# Nanobody Design Against a 2OG-Fe Oxidoreductase

The target, a 2OG-Fe oxidoreductase from Pseudomonadota (possibly one domain of it): MLDAIRDRMEQLSGAKFNSCVLNRYQDGSQGMGWHSDPEAQGPHSVIASLSLGGERKFAFKHKLLDERRAIFLQHGQVIVMKGDTQRYWLHAVMRTSRPVGPRISLTFRDFPESEDWT

The starting nanobody, numbered sequentially rather than by an antibody scheme: QVQLQESGGGLVQAGDSLRLSCAASGRTGGLELMGWFRQAPGKEREFVAGIDRDGGFTHYADFVKGRFTISRDNVKNTVYLQMNSLKPEDTAVYYCAATNKLTIITRRSNWDYWGQGTQVTVSS

Co-folded model of the target and the binder:
Amino acid sequence: MLDAIRDRMEQLSGAKFNSCVLNRYQDGSQGMGWHSDPEAQGPHSVIASLSLGGERKFAFKHKLLDERRAIFLQHGQVIVMKGDTQRYWLHAVMRTSRPVGPRISLTFRDFPESEDWT
Amino acid sequence: QVQLQESGGGLVQAGDSLRLSCAASGRTGGLELMGWFRQAPGKEREFVAGIDRDGGFTHYADFVKGRFTISRDNVKNTVYLQMNSLKPEDTAVYYCAATNKLTIITRRSNWDYWGQGTQVTVSS
């Protein structure tokens, strides 16, 4: 099952992935704070995330400009982050007081091997 | 500490070009951002252009409208502002600025180091 999902995410994003992280959000009181994934650069820049269940706001905040963007990710939607996104943007899953159902995200990425960091 | 020294200012005619340089000295290896601000008489110092360490990010104030280009030479620890199609409203003291932080570049208070300024005067 997870291998089939990974294969489809690779098809959608054009990248190969060696990891998947599952995050569960029981309700709107749970989210993911502002962060970036600094290892996701160059050939490892693509991160693909599949949303399942409740709709949640996925937000971006630029590190160098007073600029924000957001999208509401619904059940079955995929967001692909690539290029210099992790270098210049923070992202978050926003908390909300609105009643929302449980959400699961499956986040695929290609972690660089540490000894090839030259 | 970091010291910044501007050069290249002067008196030019409207429509002319001018290139400003700013050489950084001291502990320059931590500089994440370099940029230019300007201050006309009686006005606040305002952002002109900024550039990150490797030049992958550049940003310009709206009034630039494609006339200025910022670039950076990390071997010489120097930032440049190529100013083309100069207008009388570009007349100001131009200040070089730098900071060790990745931070919002348009806010003057986010910049740690400042040069003494170089006068640019554009006559009509």
């Amino acid at each position: 099952m997870l291998d089939a999902i990974r294969d489809r995410m690779e098809q959608l994003s054009g990248a190969k992935f060696n990891s998947c992280v599952l995050n569960r959000y029981q309700d709107g009181s749970q989210g993911m704070g502002w962060h970036s994934d600094p290892e996701a650069q160059g050939p490892h820049s693509v991160i693909a995330s599949l949303s399942l269940g409740g709709e949640r706001k996925f937000a971006f905040k630029h590190k160098l400009l007073d600029e924000r963007r957001a999208i509401f990710l619904q059940h079955g939607q995929v967001i692909v982050m690539k290029g210099d996104t992790q270098r210049y943007w923070l992202h978050a899953v926003m908390r909300t007081s609105r009643p929302v159902g449980p959400r699961i995200s499956l986040t695929f990425r290609d972690f660089p091997e540490s000894e090839d960091w030259t | 500490q970091v010291q910044l020294q501007e050069s290249g200012g002067g008196l030019v005619q409207a429509g002319d070009s001018l290139r400003l340089s700013c050489a950084a000295s001291g502990r320059t290896g931590g500089l994440e951002l370099m940029g230019w601000f300007r201050q006309a008489p009686g006005k606040e110092r305002e952002f002109v252009a900024g550039i990150d360490r490797d030049g992958g990010f550049t940003h310009y104030a709206d009034f630039v409208k494609g006339r200025f280009t910022i670039s950076r030479d990390n071997v010489k620890n120097t930032v440049y502002l190529q100013m083309n199609s100069l207008k009388p409203e570009d007349t100001a003291v131009y200040y070089c600025a730098a900071t060790n932080k990745l931070t919002i570049i348009t806010r003057r208070s986010n910049w740690d180091y400042w040069g003494q300024g170089t006068q640019v005067t554009v006559s009509s």

All structures and binding changes described here were computed, and none was measured.

## Step 1: L102F

Binder L102, in CDR3, packed against target L64. Replacing it with phenylalanine increased predicted affinity. F102 also reached target K63 and Y88, and binder D52 gained packing against Y88. The broad ring probably covered surface that leucine left open. This variant became the baseline.

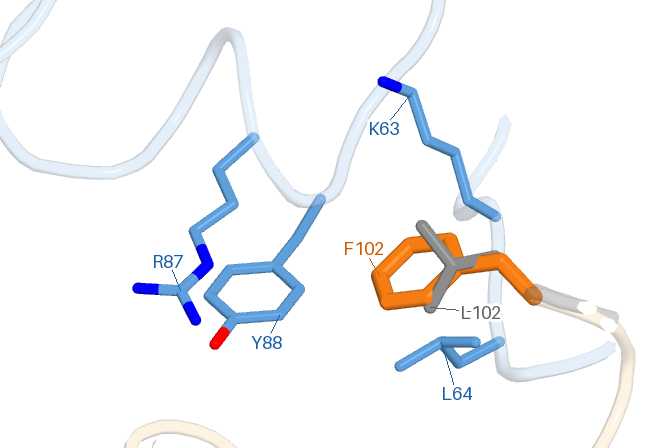
L102F near target K63, L64, R87 and Y88, with the old side chain gray, the new one orange and target residues blue. Here and below, any dashes link polar atoms that lie close in one sampled model; the text counts only contacts that most of the models share.

## Step 2: L33E/D54Y/I105V

Binder L33 (CDR1) packed on target L64, and D54 (CDR2) formed a salt bridge with target R87. I105 (CDR3) touched target L64 and L65 and made a backbone hydrogen bond to L64. Predicted affinity fell sharply, and no reliable pose emerged. Placing a charge against L64 may have been costly, but the three replacements could not be separated.

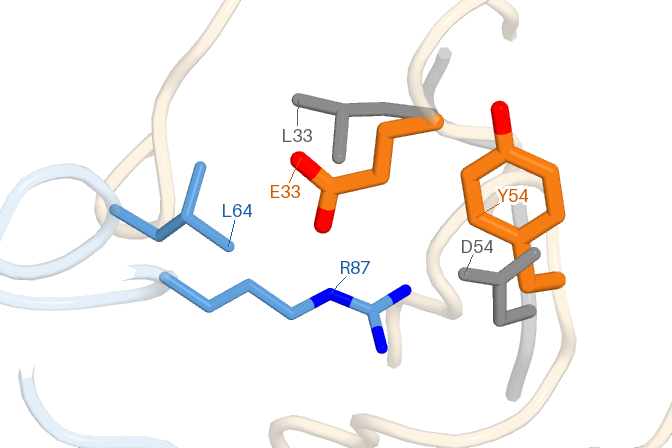
D54Y and L33E overlaid on the baseline pose, with target L64 and R87.

## Step 3: D54N/F57Y/R107Y

Binder D54 and R107 formed salt bridges with target R87 and D66, respectively, while F57 lay against target H62, L64, L65 and Y88. The predicted effect was strongly negative, leaving the binding position uncertain. Removing both charges, or adding a hydroxyl to a well-packed ring, could have been responsible.

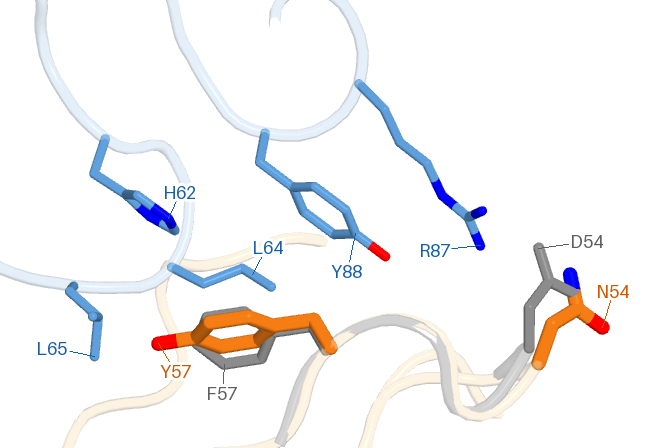
F57Y and D54N overlaid on the baseline pose, with target H62, L64, L65, R87 and Y88.

## Step 4: D52E/F102Y/R107T

Binder D52 paired with target R87 and both hydrogen-bonded to and packed on Y88. F102 touched target K63, L64 and Y88, and R107 paired with D66. Predicted affinity was essentially unchanged, so the baseline stayed.

E52 preserved the aspartate's interactions. Y102 lost target Y88 and T107 lost the salt bridge, while binder I104 gained packing on D66. The bridge appeared dispensable in this combination, though gains and losses may have cancelled.

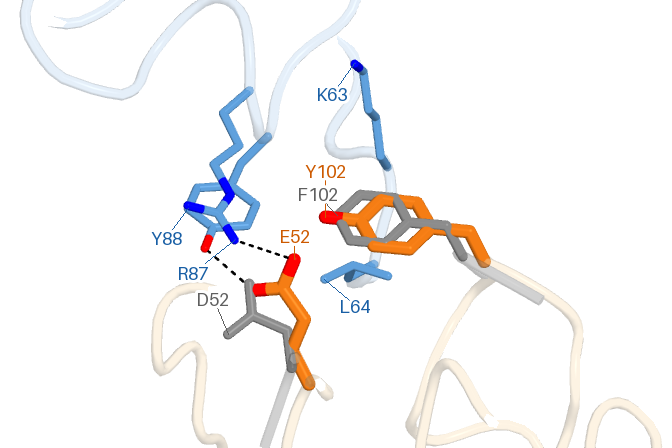
F102Y and D52E beside target K63, L64, R87 and Y88.

## Step 5: T103V

Binder T103 only grazed target K63 and L64. Valine here was computed to be highly unfavorable. It grazed the same residues, but the bridge from binder R107 to target D66 disappeared. Given step 4, that loss was an incomplete explanation. The threonine hydroxyl may have helped shape CDR3.

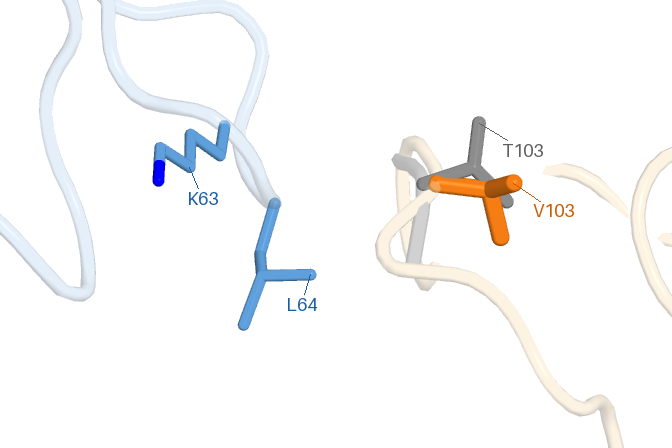
T103V beside target K63 and L64.

## Step 6: D54S

This replacement altered binder D54, the salt-bridge partner of target R87. The predicted effect was neutral, and the baseline was retained. S54 hydrogen-bonded to target R87 and Y88, which apparently made up for the missing charge.

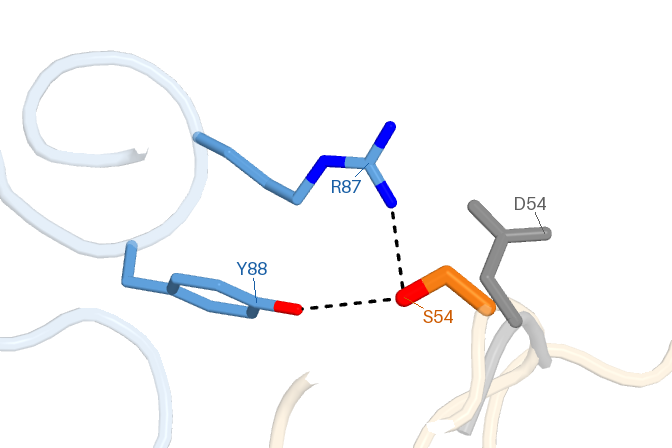
D54S beside target R87 and Y88.

## Step 7: F102L/R108K/S109E

Binder F102 contacted target K63, L64 and Y88, whereas R108 and S109 had no lasting contact with the target. Predicted affinity decreased. L102 touched only L64, and K108 and E109 remained unengaged. Reversing step 1 was the likeliest cause, although the other replacements may have contributed.

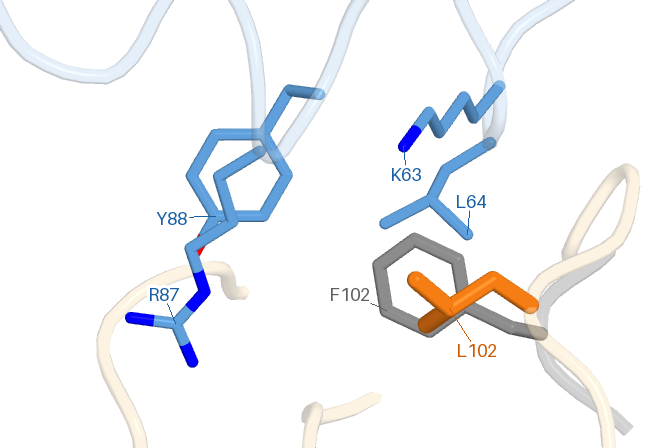
F102L beside target K63, L64, R87 and Y88.

## Step 8: D54S/G56R/S109E

Binder D54 paired with target R87, G56 brushed target Y88, and S109 made no stable contact. The combination was predicted to improve binding and became the baseline.

R56 formed a salt bridge with target D84, despite lying near the like charge of R87. S54 hydrogen-bonded to target Y88, and F102 added packing on R87. Since D54S alone had been neutral and E109 made no steady contact, the new bridge was a plausible source of the gain, but G56R was never tested alone.

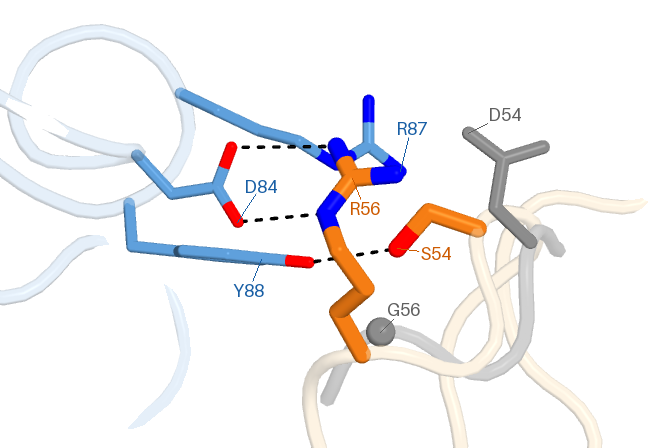
G56R and D54S beside target D84, R87 and Y88.

## Step 9: F102A

Binder F102 now rested against target K63, L64, R87 and Y88. With alanine, predicted affinity dropped steeply. A102 barely reached K63 and L64, presumably because a methyl group could not fill the space of the ring. Together with step 1, this argued for a large side chain here.

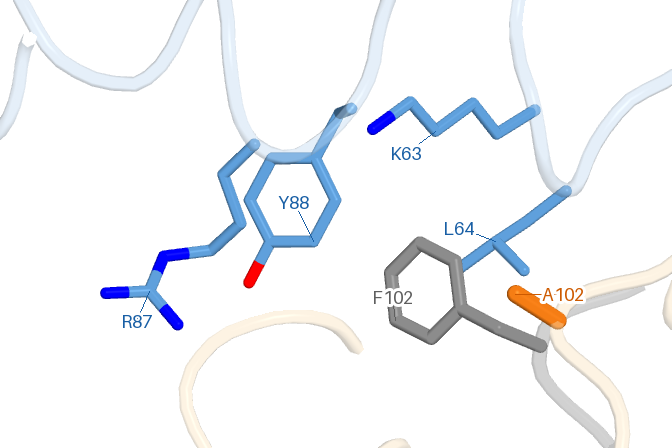
F102A beside target K63, L64, R87 and Y88.

## Step 10: L33F

Binder L33 packed on target L64. Phenylalanine was predicted to impair binding severely. F33 still touched L64, but binder D52 lost its packing on target Y88, S54 its hydrogen bond to Y88, and F102 its packing on R87. The extra bulk probably displaced neighboring parts of the interface.

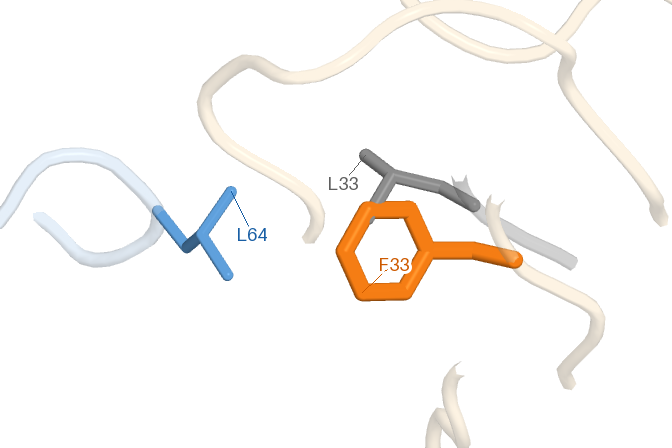
L33F beside target L64.

## Step 11: I105Q

In this baseline, binder I105 engaged target L64 through a hydrogen bond between their backbones. The predicted effect of glutamine was strongly negative, and the complex could not be placed with confidence. Glutamine can make the same backbone bond, so the branched, nonpolar isoleucine may have helped position the loop beside the target's leucines.

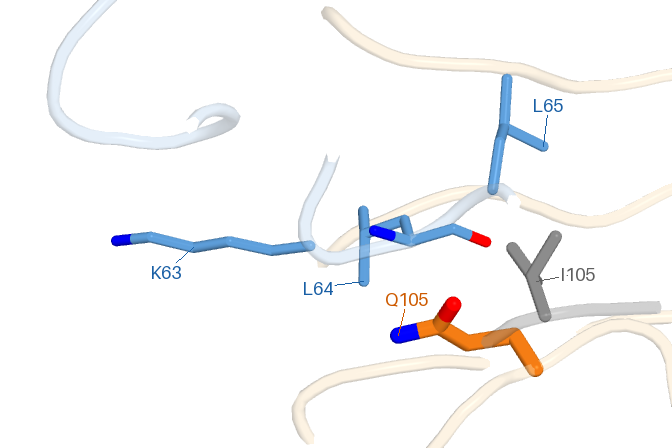
I105Q overlaid on the baseline pose, with target K63, L64 and L65.

## Step 12: D52L/H59Y/T103I

Binder D52 engaged target R87 and Y88, H59 packed on L65, and T103 lightly touched K63 and L64. Predicted affinity decreased greatly, with no dependable pose. Leucine could not supply the polar bonds of D52, and T103I removed the same hydroxyl as step 5. Either could have contributed, as could H59Y.

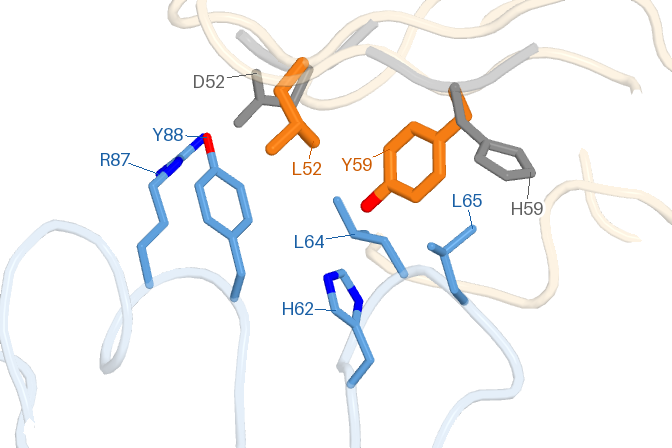
D52L and H59Y overlaid on the baseline pose, with target H62, L64, L65, R87 and Y88.

## Step 13: D52W/F57T/I104K

Binder D52 bonded to target R87 and Y88, while F57 and I104 both covered L64 and L65, with F57 also touching H62 and Y88. The set was computed to be very unfavorable and gave no credible pose. It probably disrupted polar pairing and hydrophobic packing together, so no single replacement could be blamed.

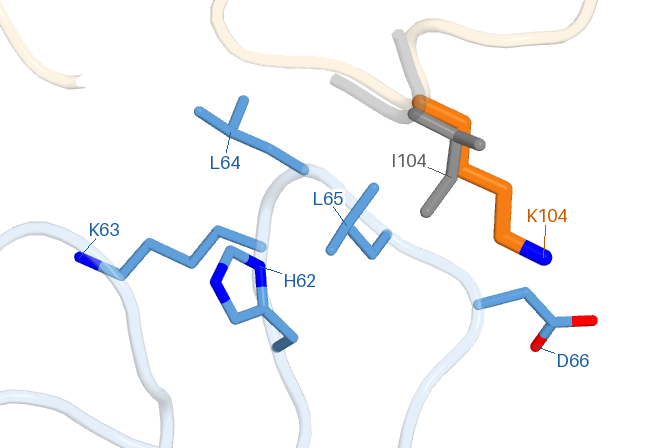
I104K overlaid on the baseline pose, with target H62, K63, L64, L65 and D66.

## Step 14: S54R/F102L/R107S

Binder S54 hydrogen-bonded to target Y88, F102 spanned K63, L64, R87 and Y88, and R107 paired with D66. Predicted affinity fell a long way, and the pose was unresolved. Besides losing the ring and the salt bridge, the variant may have suffered repulsion between binder R54 and target R87.

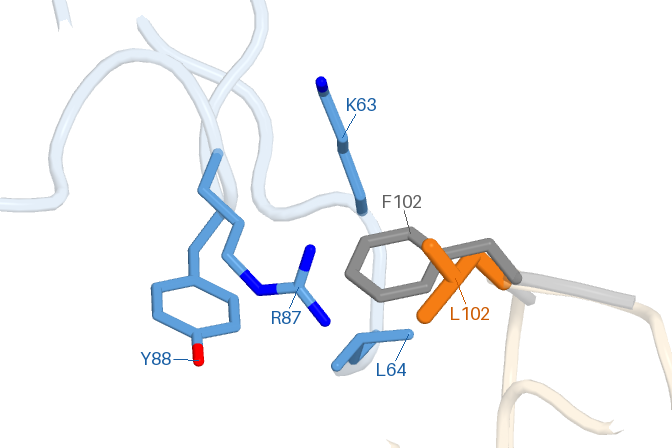
F102L overlaid on the baseline pose, with target K63, L64, R87 and Y88.

## Step 15: S54T/R56E/I105L

Binder S54 bonded to target Y88, R56 to D84, and I105 to the backbone of L64. The predicted effect was negative.

L105 kept the backbone bond, but T54 and E56 made only glancing contacts. Binder D52 also lost packing on target Y88, and F102 on R87. Glutamate could not pair with the acidic D84, which fitted the reading of step 8 without isolating position 56.

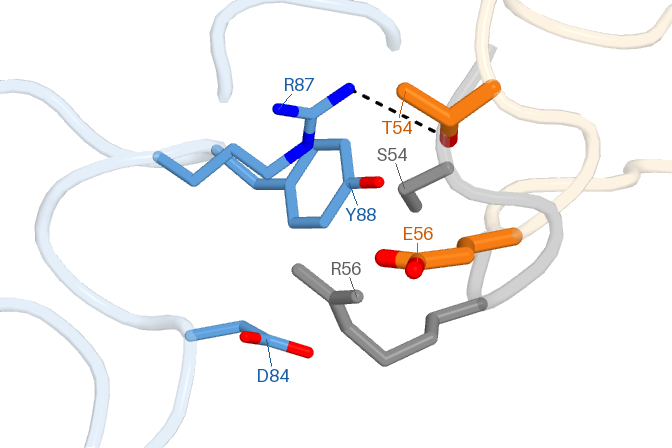
R56E and S54T beside target D84, R87 and Y88.

## Step 16: D52E/H59R/T103P

Binder D52 interacted with target R87 and Y88, H59 rested on L65, and T103 skimmed K63 and L64. These replacements were predicted to impair binding greatly, and no convincing pose was found. Because E52 had kept its contacts in step 4, the likelier causes were the charge at 59 or the backbone restriction imposed by proline.

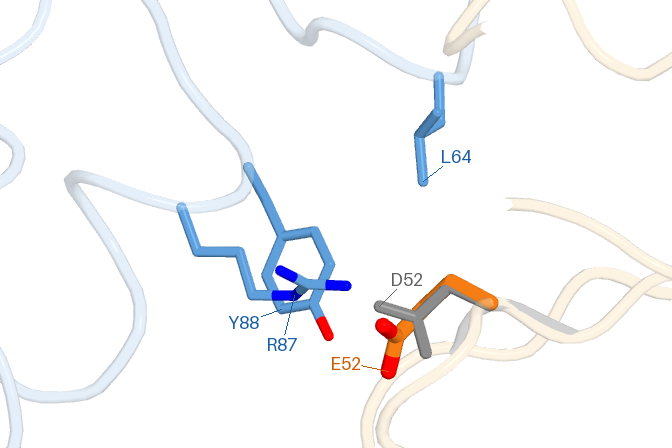
D52E overlaid on the baseline pose, with target L64, R87 and Y88.

## Step 17: D52K

Binder D52 held a salt bridge to target R87 and contacted Y88 by hydrogen bonding and packing. Lysine caused a large fall in predicted affinity and left no trustworthy pose. Reversing the charge probably turned attraction to R87 into repulsion.

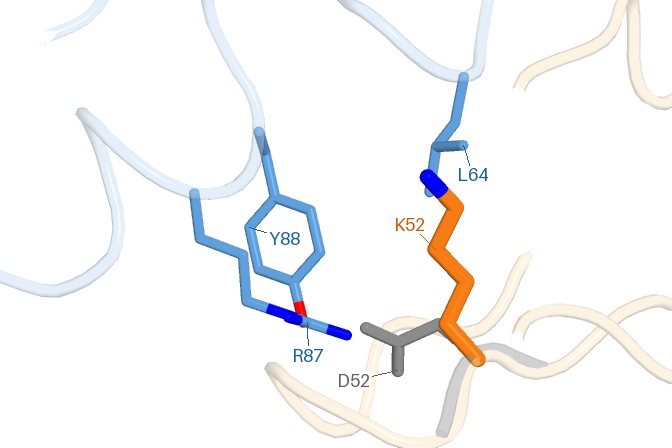
D52K overlaid on the baseline pose, with target L64, R87 and Y88.

## What the target favored

The best design came from step 8 and carried D54S/G56R/L102F/S109E. Its predicted affinity was far above that of the start, with moderate confidence in the modelled interface.

Final sequence: QVQLQESGGGLVQAGDSLRLSCAASGRTGGLELMGWFRQAPGKEREFVAGIDRSGRFTHYADFVKGRFTISRDNVKNTVYLQMNSLKPEDTAVYYCAATNKFTIITRRENWDYWGQGTQVTVSS

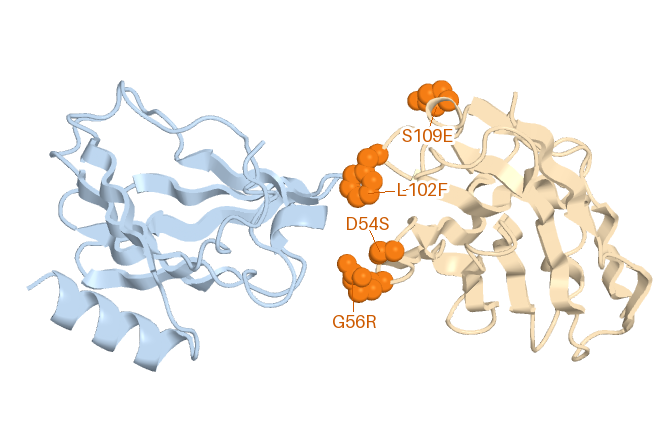
The final complex, with the target pale blue, the binder pale orange and side chains that differ from the start as orange spheres.

The predictions favored nonpolar cover for target L64, L65 and Y88. Phenylalanine at binder 102 had the clearest support, alongside the retained L33, F57, I104 and I105. Binder H59 also packed on L65, but was never varied alone.

Around that patch, they favored an acid at binder 52 for target R87, a small polar residue such as serine at 54, and probably arginine at 56 for target D84. The bridge from binder R107 to target D66 seemed less essential, and E109 had no demonstrated benefit.

The binder changes to avoid, on these predictions, were shrinking F102, enlarging L33, putting a positive charge at 52 or glutamine at 105, and replacing T103, which mattered despite its faint contact with the target.